A leucine on the face of a helix, just after a proline, marked the site examined here on a HAD-IA family hydrolase from Actinomadura litoris. The binder was a 69-residue miniprotein.

Target sequence: MITRTTCITFDYGGTLSDLYAHPDPELGMRPVTAEAIDTVRALAGQGYRLVLLSNTGPSQDRTRALDRAGVLDVFTALLQSHQTGILKPDPLAYAAVCHAAGCPPEQVMVVGDNYTNDVAGPLAYGMRAAVLRPGGLGPDEHLPYGLHLLRRLTDLPPLLARERQGHRP

Starting binder sequence: GKEKRHVRIEKTKPDGSTETIEFNYTIDYDDPDWKDKHRTLAGLLLRLARTKDPEERKRLIEAIKKVGA

Predicted structure:
């Protein structure tokens, strides 16, 4: 059976935000990038469920950053570890995504830059993953089955469009 | 094998102060139903994160410990 992605799960740091940007003193964190705003709006408009899955401390409430960026309303759920008590790569974190999105793990693609939390963990849970590596894979990194390489977040909507078209004769 | 997990949830009250919920539960990775148990635990933990009712909080913590045991 061919399985189609219906839920996209995003990390925040280095994924929706730019690790090289100056932290916003009022937010206490790096703001959502323009690229991320465009990407999540495009995906929501295409009918994907969007979930935030982020390991956070109490000063890092991503709700405020997403609201300021005007994209809070496109997310189905925000799963932040300081509020849920669940940290990646605990399998429970990925189970929480499936619960919140109402879908099985094979329909979830996790997008992030942390290999342990956003690649190895999701793949072990039966999910799919897309790892952000602007400079390409590191010398000791491999591209296992079920993993996609993204150099830029804006490569994600075309990747997903190819998936939909490739499964329709 | 069995593994203990520690839960720490920090909630901001309306007055700006922080409330901390803390407890342990167990995961048995050899249990053939562990993925279904994790789905149940995830749902309970999400309800625990959202509840404002102290009595519901107590019931949810007990339920989490029972599912994990």
């Amino acid at each position: 059976m061919i399985t189609r992605t219906t839920c996209i799960t995003f990390d925040y740091g280095g994924t929706l935000s730019d690790l090289y940007a100056h932290p916003d003193p009022e937010l206490g964190m790096r703001p959502v990038t323009a690229e991320a705003i465009d990407t999540v709006r495009a995906l929501a408009g295409q009918g994907y469920r969007l979930v935030l899955l982020s390991n956070t401390g109490p000063s890092q409430d991503r709700t405020r950053a997403l609201d300021r960026a005007g994209v809070l309303d496109v997310f189905t759920a925000l799963l932040q570890s300081h509020q849920t008590g669940i940290l990646k790569p605990d399998p429970l974190a990925y189970a929480a995504v499936c619960h919140a999105a109402g879908c099985p793990p094979e329909q979830v693609m996790v997008v992030g830059d942390n290999y342990t939390n956003d690649v190895a963990g999701p793949l072990a849970y039966g999910m799919r993953a897309a790892v952000l590596r602007p400079g390409g894979l590191g010398p000791d990194e491999h591209l296992p089955y079920g993993l996609h390489l993204l150099r830029r977040l804006t490569d994600l909507p075309p990747l997903l469009a190819r998936e939909r078209q490739g499964h329709r004769p | 094998g069995k593994e203990k997990r520690h839960v720490r949830i920090e909630k901001t009250k309306p007055d700006g102060s922080t409330e901390t919920i803390e407890f342990n539960y167990t995961i048995d990775y050899d249990d053939p139903d562990w993925k279904d148990k994790h789905r149940t635990l995830a749902g309970l933990l999400l309800r625990l994160a959202r509840t404002k009712d102290p009595e519901e909080r107590k019931r949810l913590i007990e339920a989490i410990k029972k599912v994990g045991a």

All structures and binding effects described here were computed, and however reasonable they look, none was measured.

That leucine, target L92, met Y25 from the binder's second strand and H38 and L41 from its first helix. Further along the binder helix, A42, L45 and L46 lay against a mostly nonpolar surface. On the binder's first strand, R5 formed a salt bridge with target D90, I9 touched target Q83 and T84, and E10 made a backbone hydrogen bond with target H82. Each step mutated the template, meaning the best design up to that point, and was compared with it.

## Step 1: Y25V

The Y25V variant was predicted to associate less readily than the template. The tyrosine ring had rested against target L92, and valine, though hydrophobic, is much shorter. Lost reach was a likely cause, but the variant could not be placed reliably on the target.

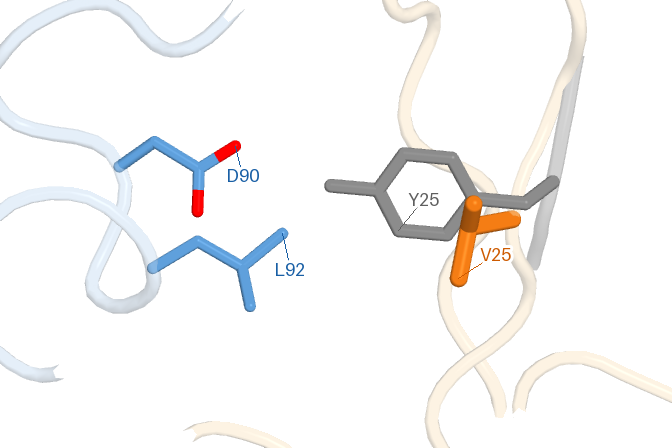
Y25V near target D90 and L92, with the old side chain in gray, the new one in orange and target residues in blue. Each close-up shows one of several predicted models, with close polar atoms joined by dashes; a bond that most other predictions lack is treated as absent in the text.

## Step 2: L46E

With L46E, the modelled complex seemed far more loosely bound. Binder L46 had nestled among target L79, A96 and H99. No dependable arrangement emerged for glutamate, whose charge would presumably be costly to shield from water in such a nonpolar setting.

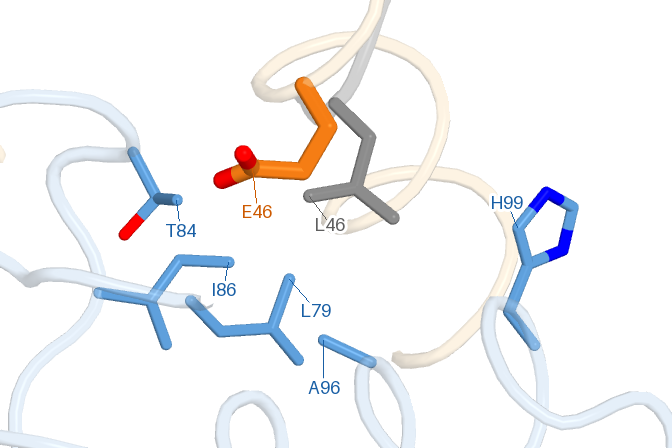
L46E with the designs superimposed, showing target L79, T84, I86, A96 and H99.

## Step 3: L41G

When L41G was made, predicted binding went down. The binder's leucine had lain against target L92, a simple hydrophobic pairing. Glycine removes that side chain and also tends to destabilize helices. Either effect could have contributed, as the variant's position remained uncertain.

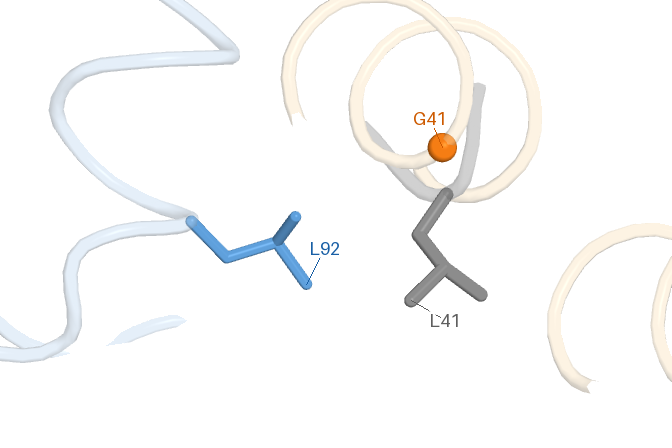
L41G beside target L92.

## Step 4: A42L

Once A42L was applied, contact with the target was expected to weaken sharply. Binder A42 had faced target A95 and A96, and methyl groups like these let helices approach closely. Leucine probably needed more room than the gap offered, although no trustworthy complex was obtained to show a clash.

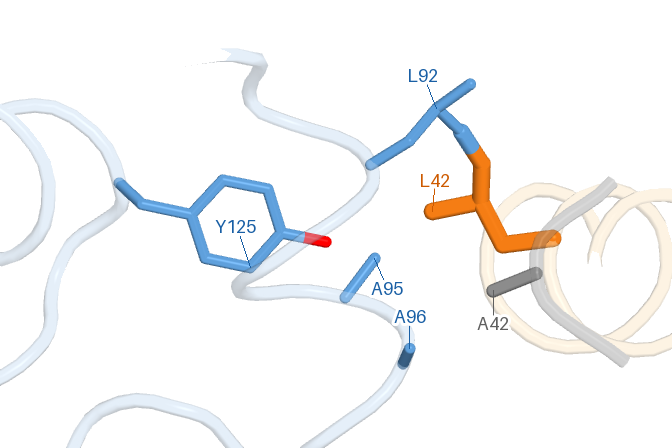
A42L among target L92, A95, A96 and Y125.

## Step 5: L41H

In predicted binding, the L41H variant fell far short of the template, and its placement was unresolved. Histidine offered target L92 a flat, polar ring in place of an aliphatic branch. Together with the milder loss for glycine, this suggested that the position needed nonpolar surface, and that ill-suited bulk could cost more than an empty space.

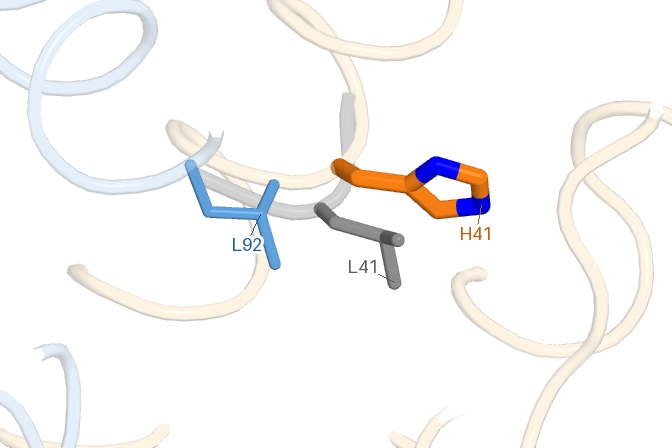
L41H next to target L92.

## Step 6: G43Y

The G43Y variant was computed to associate much less readily than the template. Glycine 43, in the binder helix, had only grazed target H99. A tyrosine might seem a way to enlarge that contact, but the model gave no settled complex, perhaps because the ring had nowhere to fit.

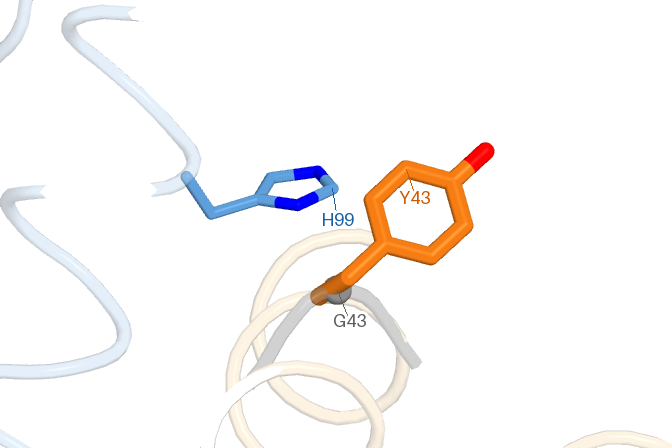
G43Y and target H99, with the designs superimposed.

## Step 7: A42I

With A42I, the complex was predicted to be much looser. Isoleucine replaced the small side chain facing target A95 and A96, and its contacts could not be established. Its branching suits helices less well than leucine's, but since both fared badly here, their shared size was the simpler explanation.

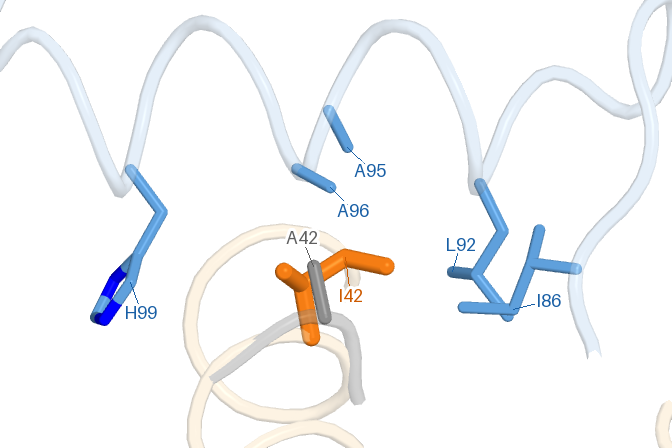
A42I among target I86, L92, A95, A96 and H99.

## Step 8: G43L

Making G43L sent computed binding steeply down. The glycine's glancing contact with target H99 gave way to no well-defined interface. Leucine normally suits a helix better than glycine, so this result, like that for tyrosine, pointed to crowding, whether against the target or within the binder.

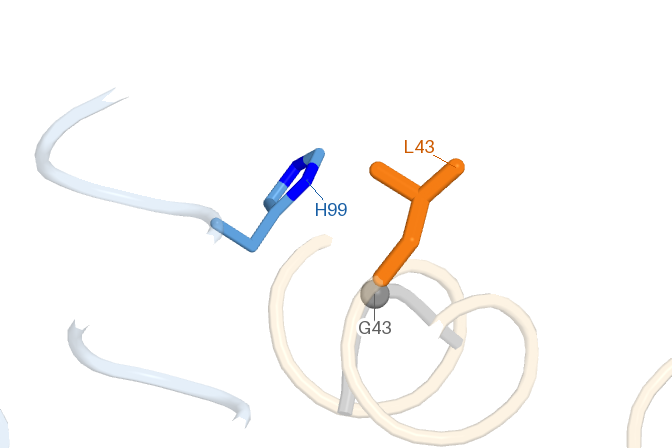
G43L beside target H99.

## Step 9: K35R

Under K35R, binding was expected to persist about unchanged. The lysine, on the binder helix, had just brushed target Y125, whereas arginine lay against that residue and hydrogen-bonded to its backbone. Meanwhile binder I9 lost touch with target Q83, and binder E10 with target P58. The gains and losses may have cancelled, and the template kept its lysine.

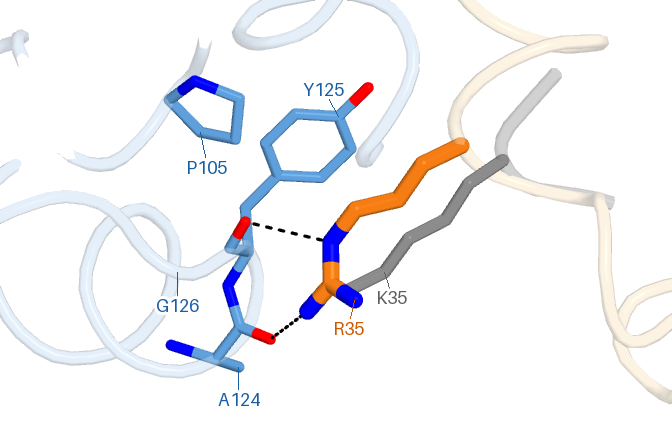
K35R near target P105, A124, Y125 and G126.

## Step 10: L46R

The L46R variant greatly underperformed the template in predicted binding. Leucine's fit against target L79, A96 and H99 was replaced by no credible arrangement. Since opposite charges had now both fared badly, the patch appeared to need a compact hydrophobic partner.

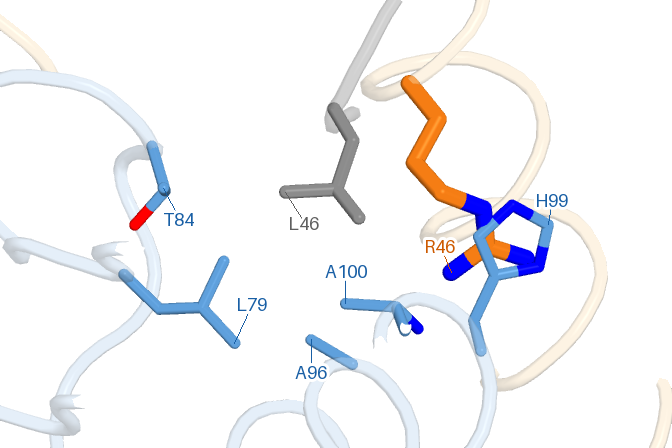
L46R with the designs superimposed, showing target L79, T84, A96, H99 and A100.

## Step 11: K35I

The K35I variant was predicted to associate less readily than the template, in an uncertain orientation. The lysine's faint contact with target Y125 hardly explained this. Because arginine had been tolerated, a long, flexible, positively charged side chain may have suited this edge of the interface better than a short, branched, nonpolar one.

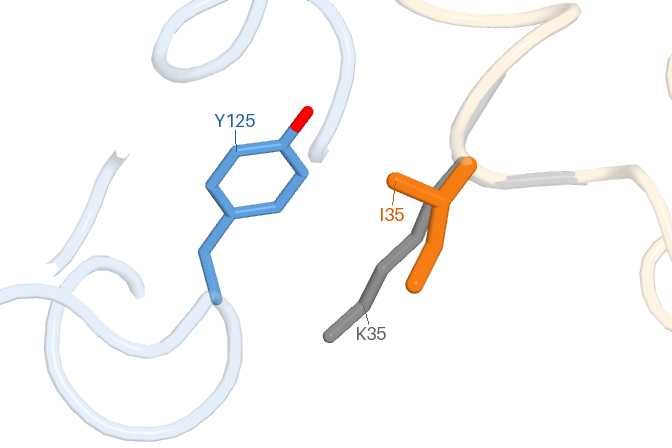
K35I next to target Y125.

## Step 12: V7L

With V7L, the modelled complex seemed more tightly bound. Valine, on the binder's first strand, had scarcely reached target G85, while the longer leucine extended to target L92, adding to the hydrophobic cover around it.

The rest of the interface shifted too. Binder Y25 gained a hydrogen bond to target D90, binder K35 gained one to the backbone of target Y125, and binder R39 settled against target H99. Binder R5 lost its salt bridge, and I9 left target Q83 and T84. The benefit therefore may have come partly from the overall reseating. V7L was carried forward in the new template.

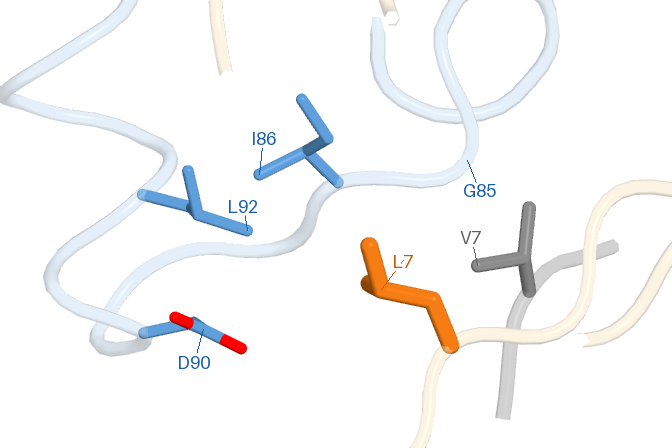
V7L among target G85, I86, D90 and L92.

## Step 13: K11Q

When K11Q was made, predicted binding went up markedly. The lysine, also on the first strand, had held no lasting contact. Glutamine lay along target Q83 and T84 and hydrogen-bonded to the T84 backbone. A neutral amide can pair with exposed backbone without the cost of burying a charge, which probably suited this polar stretch.

Next door, binder T12 formed hydrogen bonds with the backbone of target H82. The salt bridge from binder R5 to target D90 returned, though binder Y25 let go of target D90 and L92. The template now carried V7L/K11Q.

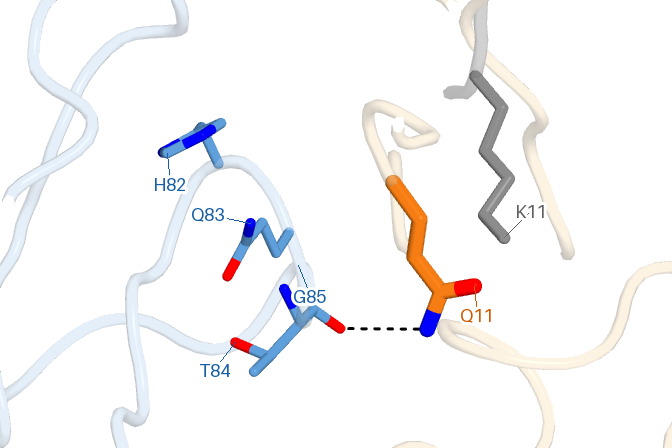
K11Q with the designs superimposed, showing target H82, Q83, T84 and G85.

## Step 14: L46P

Once L46P was applied, the interaction was expected to weaken severely. In this template, binder L46 touched target L79, T84 and A96, and the proline variant had no clear placement. Proline lacks the backbone NH that a helix needs and may have distorted it. Like the charged replacements, it also gave up leucine's hydrophobic fit.

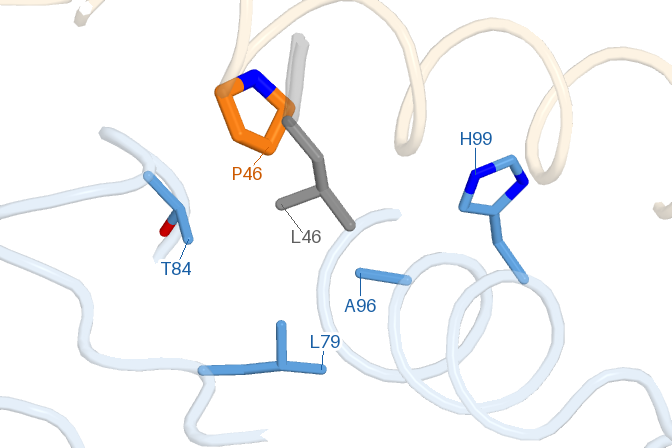
L46P near target L79, T84, A96 and H99.

## Step 15: L45T

The L45T variant's predicted binding lagged far behind the template's. Threonine still touched target I86, as leucine had, but with a smaller and partly polar side chain. Binder Q11 lost its hold on target Q83 and T84, including the hydrogen bond, while binder Y25 regained its bond to target D90. A poorer fit on the helix had apparently unseated the strand as well.

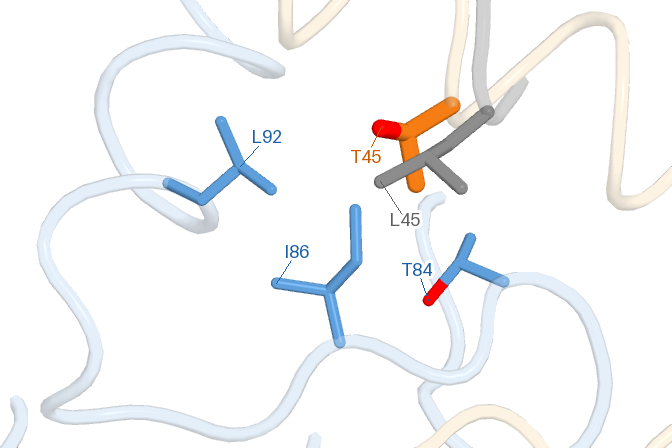
L45T among target T84, I86 and L92.

## Step 16: Q11N

The Q11N variant was computed to associate far less readily than the template. Asparagine kept the amide but was one methylene shorter, and it only skimmed target Q83, without glutamine's bond to the T84 backbone. Binder T12 also lost its contacts with target H82. Binder R5 now touched target P91, and Y25 returned to target D90 and L92, but these gains did not compensate. Taken with the lysine result, this suggested that both the amide and its reach mattered.

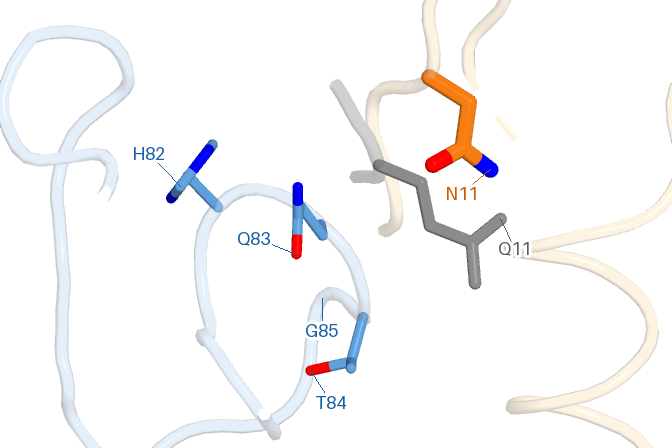
Q11N beside target H82, Q83, T84 and G85.

## Step 17: H38R

With H38R, the predicted complex seemed much more loosely bound. Arginine kept the histidine's contacts with target P91 and L92 and also reached target Y125. Yet binder I9 left target G85, and binder Q11 lost its contact with target Q83 and its bond to the T84 backbone. The longer, charged side chain may have shifted the binder, gaining local contact at the strand's expense.

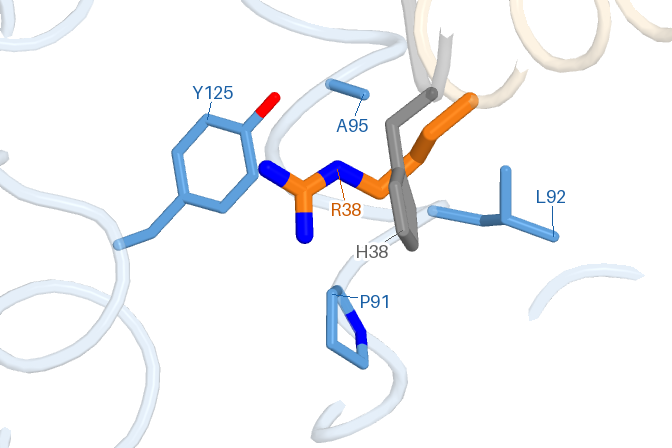
H38R among target P91, L92, A95 and Y125.

## The final design

The best design overall was V7L/K11Q, which was predicted to bind far better than the starting binder, with a confidently modelled interface.

Final binder sequence: GKEKRHLRIEQTKPDGSTETIEFNYTIDYDDPDWKDKHRTLAGLLLRLARTKDPEERKRLIEAIKKVGA

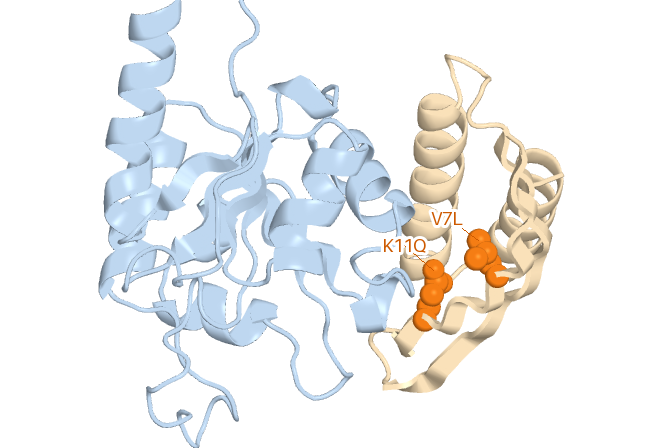
The whole final complex, with the target in pale blue, the binder in pale orange and the side chains that differ from the start as orange spheres.

The predictions favored a binder that laid a closely fitted helix on the target's nonpolar surface. They favored leucine at binder positions 41, 45 and 46, facing target L92, I86 and the L79/T84/A96 patch respectively, and histidine at 38 against target P91 and L92. Small residues were preferred at 42, opposite target A95 and A96, and at 43. At the rim, either lysine or arginine served at binder position 35 near target Y125. Binder W34 also touched Y125, and R39 met target C98 and H99, though neither was varied.

Beside the helix, the predictions favored a strand that engaged the target's backbone, with glutamine at 11 reaching target T84, T12 bonded to target H82, and R5 paired with target D90. Leucine was preferred to valine at 7, and tyrosine to valine at 25 in the starting design, although neither was among the main final contacts.

The changes to avoid, by these predictions, were charge or proline at 46, bulk at 42 or 43, smaller or more polar residues at 41 and 45, isoleucine at 35, arginine at 38, and any shortening of the glutamine that held the strand to the target.